# Nanobody substitutions at the surface of a molybdopterin synthase sulfur carrier

The target was the sulfur carrier subunit of a bacterial molybdopterin synthase, a small protein that supplies sulfur for molybdenum cofactor biosynthesis. The binder was a nanobody (VHH).

Target sequence: MKITVRLFASYREIVGQTRLDVEVPEGATAGDLLRMFVERYPRLGDLAGGTLLAVNRDYAGAETQLRESDEVAFVPPVSGGAGG

Starting nanobody: QVQLQESGGGLVQAGGSLRLSCTTSGFTAGIYLLSWFRQAPGEEREFVGAIESYRGRTDYADSVKGRFTISRDNAKNTFYLQMNSLKTEDTAVYYCAAAQFMIVGRYDEDEYLYWGQGTQVTVSS

Computed backbone of the complex, before any changes:
């Protein structure tokens, strides 16, 4: 299934793109997608623990199942923010 | 551990047939694309063909199209390369490879994180 990934700030710098269209397995979750990116781009590993996931511009848990043409954003943690 | 293991390589006469197998294991997030590559001595590794997990669509390099067929058996976690009408130029080490996701419009080797060890196919004249 086809997913659009949007990358901001340090994620963009590591991956080299602001937006990617990717093909992923059926049944993949938003968390699965982040894990797949960390495996391909290991430098994302330092950021992954605090990453927020948005699906179609709404907050999503890691367990959120993705659907054809979903847009997923990896939103970096706010530096120095309380409650991290 | 993620593992891919090829089998079925060997010596075959030109015009003959051979079937390669690739067994996959250890994938937790699933596999999007399974592909065959080959490398002849002194050459760069080249794409042979692919099968995607979603619809089972296949794609082949022009040099093998019509002669090679990729299929899979999900119950055995195995996919196959059926090679027919073999030519001496098909002589190579054949590799299976897996990608959990692919960037649309690309079959670059960099897209595949997981590779088998390779199996030798030798086609004699």
């Amino acid at each position: 299934m086809k997913i659009t990934v949007r990358l901001f700030a340090s994620y963009r710098e590591i991956v080299g793109q602001t937006r990617l269209d990717v093909e992923v397995p059926e049944g993949a979750t938003a968390g699965d997608l982040l894990r797949m990116f960390v495996e391909r781009y290991p430098r994302l590993g330092d950021l992954a623990g605090g990453t927020l996931l948005a699906v179609n511009r709404d907050y999503a848990g890691a367990e959120t199942q993705l659907r054809e043409s979903d847009e997923v954003a990896f939103v970096p943690p706010v530096s120095g923010g309380a409650g991290g | 551990q993620v593992q891919l293991q090829e089998s079925g390589g060997g010596l075959v006469q030109a015009g003959g047939s051979l079937r390669l197998s690739c067994t996959t294991s250890g994938f937790t997030a699933g596999i999007y694309l399974l592909s065959w590559f080959r490398q002849a001595p002194g050459e760069e590794r080249e794409f042979v063909g692919a099968i995607e997990s979603y619809r089972g669509r296949t794609d082949y390099a022009d040099s093998v199209k019509g002669r090679f067929t990729i299929s899979r058996d999900n119950a055995k976690n195995t996919f196959y390369l059926q090679m027919n009408s073999l030519k001496t130029e098909d002589t190579a080490v054949y590799y299976c490879a897996a990608a959990q996701f692919m960037i649309v419009g690309r079959y670059d080797e960099d897209e595949y994180l997981y590779w088998g060890q390779g199996t030798q196919v030798t086609v004699s004249s």

Residues are numbered sequentially along each chain, without an antibody numbering scheme. The site on the target comprised a strand from Leu20 to Val24, a helical stretch bearing Met36, Phe37, Glu39 and Arg40, and nearby loop residues including Pro25 and Glu26. The starting nanobody met it mainly through CDR3, with additional contacts from CDR1 and CDR2.

All structures were predicted, and all outcomes were computed from their interfaces rather than measured. Each mutant was made from, and compared with, the best design at that point, called the parent.

## Leu113→Asp

Leu113, in the binder's CDR3, rested against target Glu39 and Arg40. With aspartate in its place, the mutant came out ahead in the prediction and became the parent. Asp113 formed a salt bridge with Arg40, while binder Gln100 gained a hydrogen bond to Glu39. A carboxylate probably suited the neighbouring arginine better than a hydrocarbon side chain had.

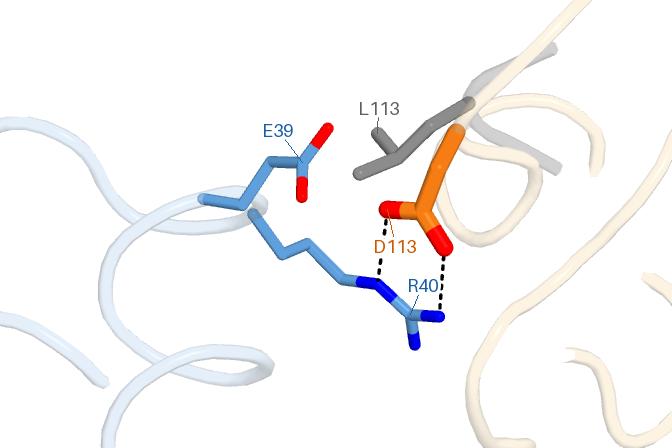
Leu113→Asp beside target Glu39 and Arg40, with the old side chain in gray, the new one in orange and target residues in blue. The close-ups each come from a single predicted structure, whose polar contacts are dashed; the discussion ignores those that don't recur across predictions.

## Tyr32→Trp

Tryptophan replaced the CDR1 tyrosine that lay across target Glu23, Val24 and Pro25. This mutant came out far behind in the prediction, and the tyrosine stayed. The complex could not be modelled reliably, but the larger ring system may have been difficult to fit against the strand.

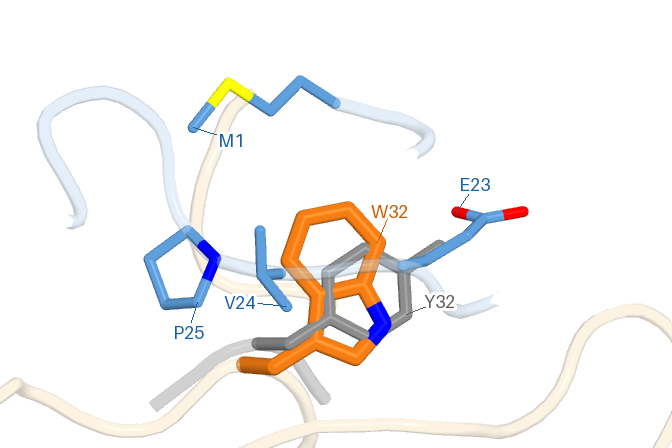
Tyr32→Trp with target Met1, Glu23, Val24 and Pro25.

## Phe101→Lys

Binder Phe101 sat between the target's strand and helix, touching Val22, Val24, Met36, Phe37 and Arg40, and its backbone hydrogen-bonded to Arg40. Lysine at this CDR3 position put the mutant far behind the parent, with no dependable predicted placement. The likely cost was exchanging a broad nonpolar ring for a charge in largely hydrophobic surroundings.

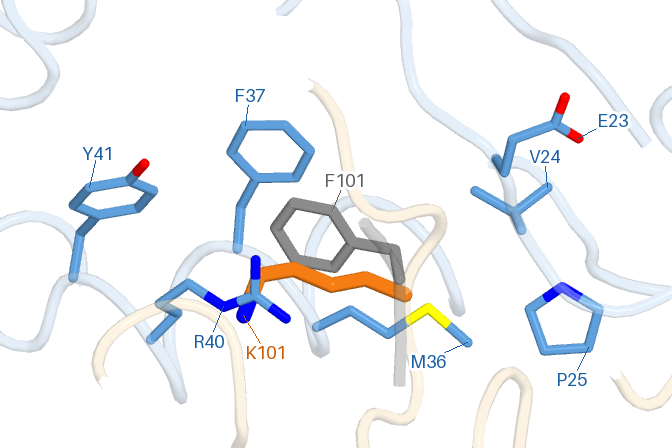
Phe101→Lys laid onto the parent's pose, with target residues including Val24, Met36, Phe37 and Arg40.

## Met102→Asn

Met102 in CDR3, which shared a backbone-to-backbone hydrogen bond with target Glu23, was changed to asparagine. The prediction placed the mutant far behind and left its orientation uncertain. Although asparagine can make the same backbone bond, it is less inclined to form extended strands, which may have disturbed the pairing.

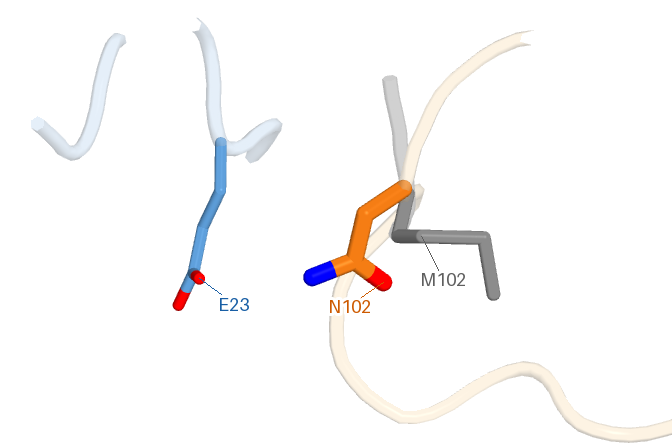
Met102→Asn beside target Glu23.

## Gln100→Glu

In the parent, CDR3 residue Gln100 touched target Met36 and hydrogen-bonded to Glu39. The glutamate mutant came out far behind, and no reliable complex was predicted. Glutamate has nearly the same shape as glutamine, so the probable explanation was chemical: it removed a hydrogen-bond donor and set a negative charge beside Glu39.

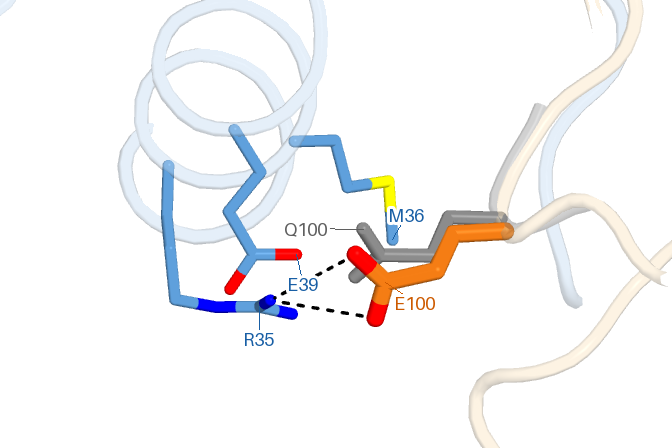
Gln100→Glu with target Arg35, Met36 and Glu39.

## Ala99→Asp

Aspartate was substituted for Ala99, a CDR3 residue that only grazed target Arg40. Despite the nearby positive charge, the mutant fell far behind in the prediction and could not be placed with confidence. The alanine's slight contact did not explain this result; possibly the base of the loop had no room for a carboxylate.

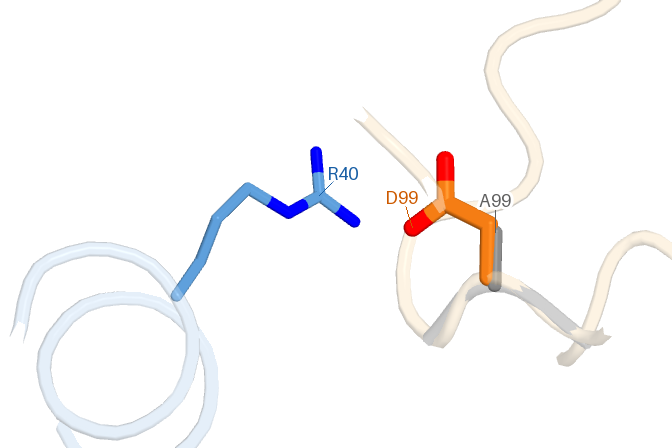
Ala99→Asp laid onto the parent's pose, near target Arg40.

## Ile103→Tyr

Ile103 in CDR3 made a nonpolar contact with target Leu20. Changing it to tyrosine left the mutant far behind in the prediction, without a trustworthy arrangement of the two chains. Isoleucine is compact and favors an extended backbone, and a long aromatic side chain may have fitted this end of the strand poorly.

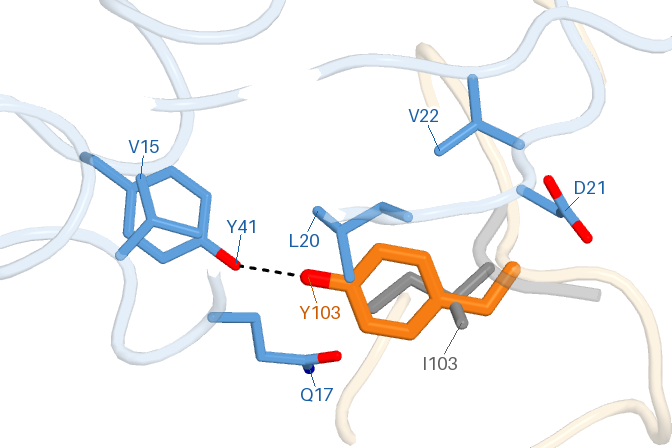
Ile103→Tyr with target residues including Gln17, Leu20, Val22 and Tyr41.

## Ile103→Arg

The same binder isoleucine, still against target Leu20, was replaced by arginine. This mutant also came out far behind, and its predicted position was uncertain. Both replacements were longer and more polar than isoleucine, suggesting a preference for a compact hydrophobic side chain.

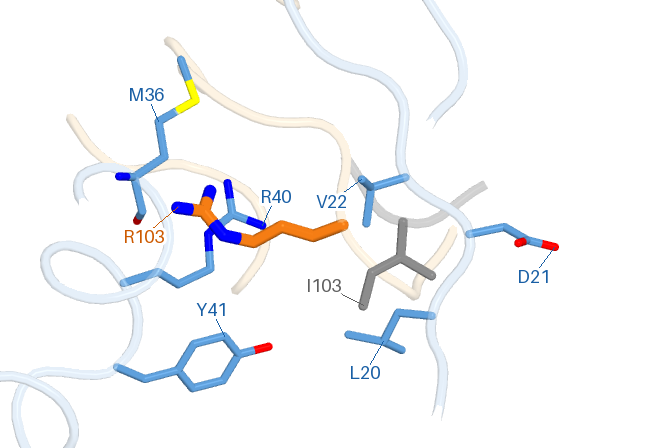
Ile103→Arg laid onto the parent's pose, with target residues including Leu20, Asp21, Val22 and Arg40.

## Met102→Arg

Arginine replaced binder Met102, whose contact with target Glu23 was through the backbone. The mutant came out ahead in the prediction and was carried forward as the parent. Arg102 kept the backbone bond and added a salt bridge to Glu23. That glutamate also gained a hydrogen bond from binder Tyr32 and a contact with binder Val104, although it now lay near the like charge of binder Glu52. Arginine probably helped because, like methionine, it is long and flexible, while also complementing the target's charge.

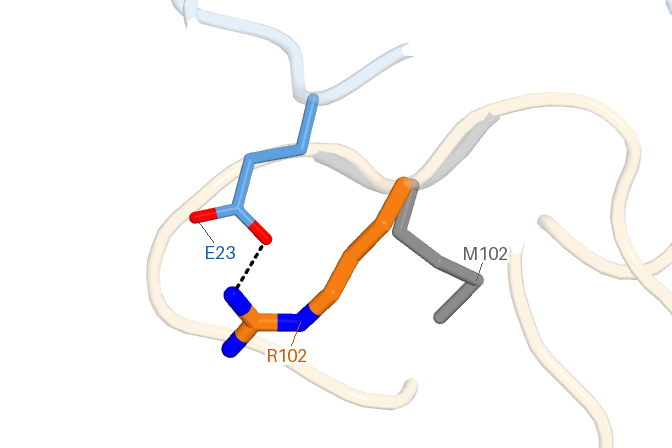
Met102→Arg beside target Glu23.

## Arg102→Tyr

Binder Arg102, with its backbone bond and salt bridge to target Glu23, was changed to tyrosine. In the prediction this mutant came out far behind, so arginine was retained. Tyr102 kept the backbone bond and leaned on Glu23, but the nanobody shifted. Binder Tyr32 lost its contacts with Glu23 and Val24, while binder Arg55 formed salt bridges with target Glu23 and Glu68. These apparently did not compensate, and the rigid ring may have suited the position less well than a flexible chain.

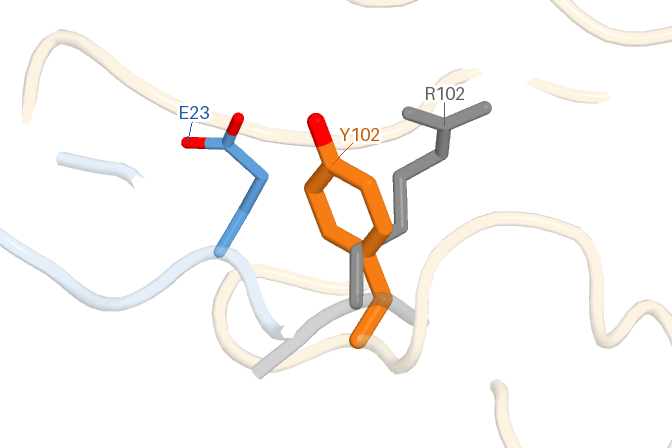
Arg102→Tyr beside target Glu23.

## Glu111→Asp

Glu111 in CDR3 was shortened to aspartate. In this parent it hydrogen-bonded through its backbone to target Arg40, without the salt bridge it had made in the starting design. The mutant came out ahead in the prediction and became the parent. Asp111 made the same backbone bond, so the contacts did not explain the gain.

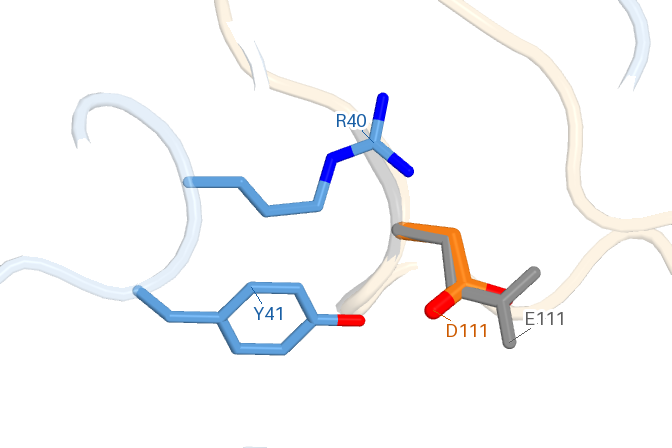
Glu111→Asp with target Arg40 and Tyr41.

## Gly30→Lys

Lysine was introduced at Gly30, a CDR1 residue that scarcely reached target Pro25. The mutant came out about level with the parent in the prediction and was not carried forward. Lys30 likewise only brushed Pro25, suggesting that the added side chain lay mostly outside the interface.

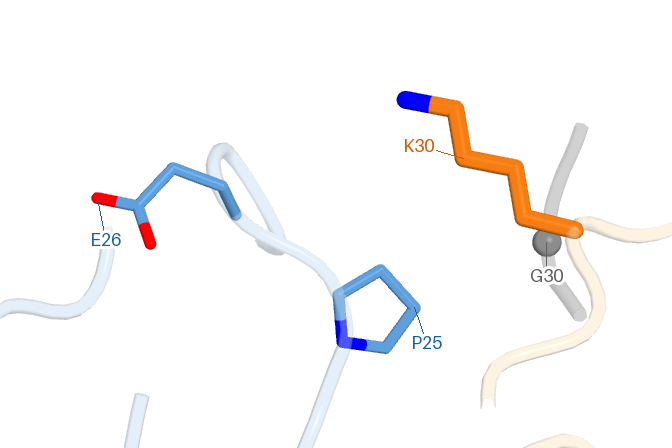
Gly30→Lys with target Pro25 and Glu26.

## Tyr32→Ser

Binder Tyr32 now hydrogen-bonded to target Glu23 as well as lying against Glu23, Val24 and Pro25. Serine in its place left the prediction roughly even, and the parent was kept. Ser32 hydrogen-bonded to the backbone of Glu23, binder Arg102 settled against that glutamate, and binder Tyr114 lost its hydrogen bond to target Glu39. The aromatic ring thus seemed dispensable, perhaps because the new contacts offset those lost.

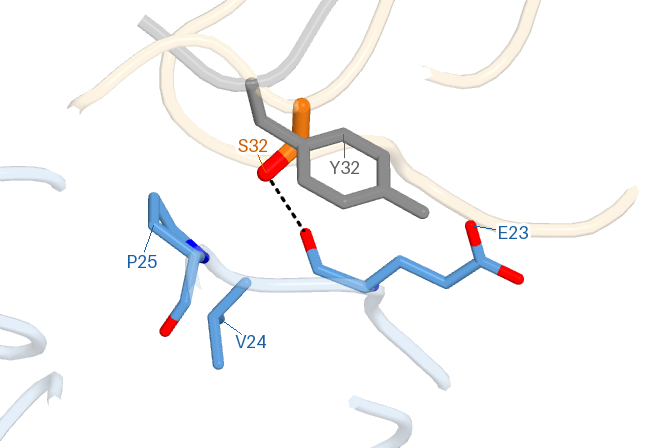
Tyr32→Ser with target Glu23, Val24 and Pro25.

## Tyr32→Arg

The same binder tyrosine, spanning target Glu23 to Pro25, was exchanged for arginine. This mutant came out far behind in the prediction. Arg32 still touched Glu23 and Val24 but formed no salt bridge, and the nanobody moved. Binder Ile103 reached target Phe37 and Tyr41, whereas binder Tyr54 left target Glu26 and binder Gln100 left target Met36 and Glu39. Taken with tryptophan and serine, the result suggested that this position tolerated a smaller side chain more readily than a bulkier or longer one.

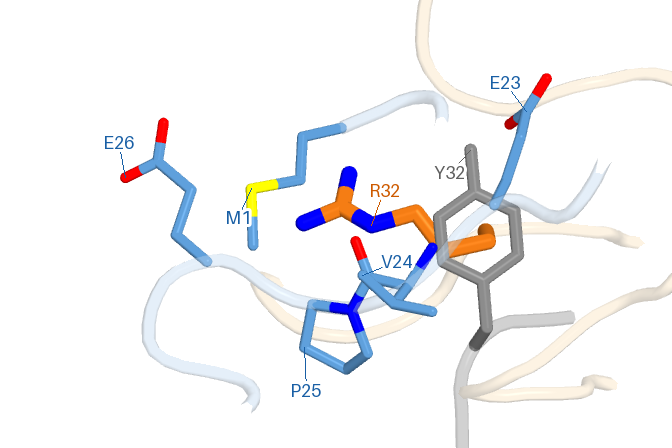
Tyr32→Arg with target Met1, Glu23, Val24, Pro25 and Glu26.

## Phe101→Tyr

Tyrosine added a hydroxyl to binder Phe101, the ring lodged among target Val22, Val24, Met36, Phe37 and Arg40. The prediction put the mutant far behind. Tyr101 touched the same residues and kept the backbone bond to Arg40, so no lost contact accounted for the drop. A plausible cause was the cost of burying a hydroxyl without a hydrogen-bonding partner.

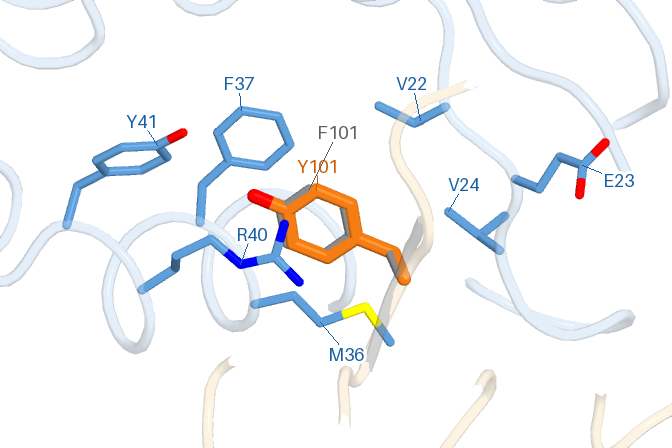
Phe101→Tyr with target residues including Val22, Val24, Met36, Phe37 and Arg40.

## Phe101→Glu

Glutamate replaced binder Phe101 where it bridged the target's strand valines and helix. The mutant came out far behind, with no well-defined complex predicted. Positive, negative and neutral polar replacements had all fared poorly, which pointed to a need for a wholly nonpolar side chain.

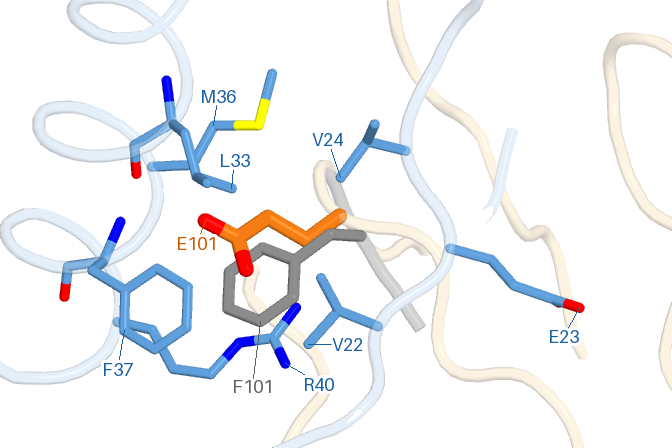
Phe101→Glu laid onto the parent's pose, with target residues including Val22, Val24, Leu33, Met36 and Phe37.

## Ala99→Phe

Binder Ala99, in marginal contact with target Arg40, was enlarged to phenylalanine. This mutant came out far behind in the prediction, and its placement was unreliable. Since aspartate had fared similarly, the limitation was probably size, with either larger residue perhaps distorting CDR3.

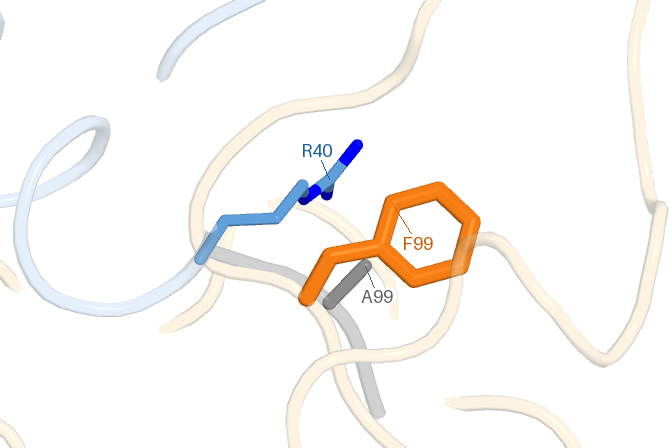
Ala99→Phe near target Arg40.

## The final design and what the predictions favor

The best design carried Leu113→Asp, Met102→Arg and Glu111→Asp. It came out far ahead of the starting nanobody in the prediction, and its interface was modelled with confidence.

Final nanobody: QVQLQESGGGLVQAGGSLRLSCTTSGFTAGIYLLSWFRQAPGEEREFVGAIESYRGRTDYADSVKGRFTISRDNAKNTFYLQMNSLKTEDTAVYYCAAAQFRIVGRYDEDDYDYWGQGTQVTVSS

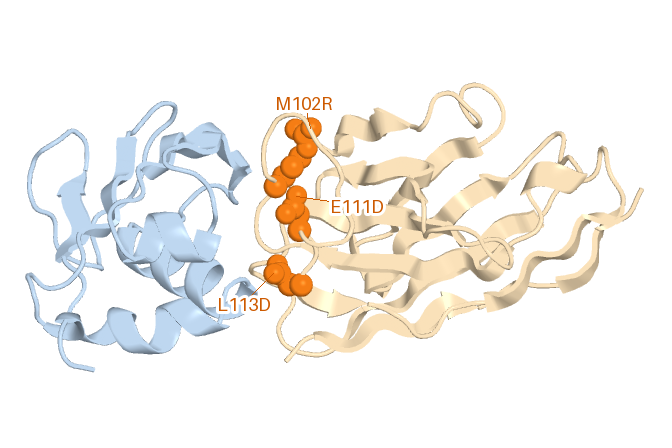
The whole final complex, with the target in pale blue, the binder in pale orange and the side chains that differ from the start as orange spheres.

Against this target, the predictions favor a CDR3 that pairs with the exposed strand and places a nonpolar ring between strand and helix. Binder residues 102 and 104 supplied the backbone bonds, to target Glu23 and Asp21 respectively. Binder Phe101 supplied the ring, supported by the compact, hydrophobic Ile103 against target Leu20.

Around this core, the predictions favor complementary polar groups on the binder: a long, positive side chain at 102 for target Glu23, a neutral amide at 100 for target Glu39, and aspartate at 113 for target Arg40. They also prefer aspartate to glutamate at 111, for reasons the contacts left open. Binder Tyr54 and Tyr114 contacted target Glu26 and Glu39 respectively, but were not varied.

The predictions argue against polar or charged groups at binder position 101, even a hydroxyl, and against long polar residues at 103, asparagine or tyrosine at 102, and glutamate at 100. They favor keeping alanine at 99, and tyrosine or serine over tryptophan or arginine at 32. An opposite charge nearby was not sufficient, as Asp99 and Arg32 showed: added charge appeared to improve predicted binding only where the side chain could reach its partner without disturbing the rest of the interface.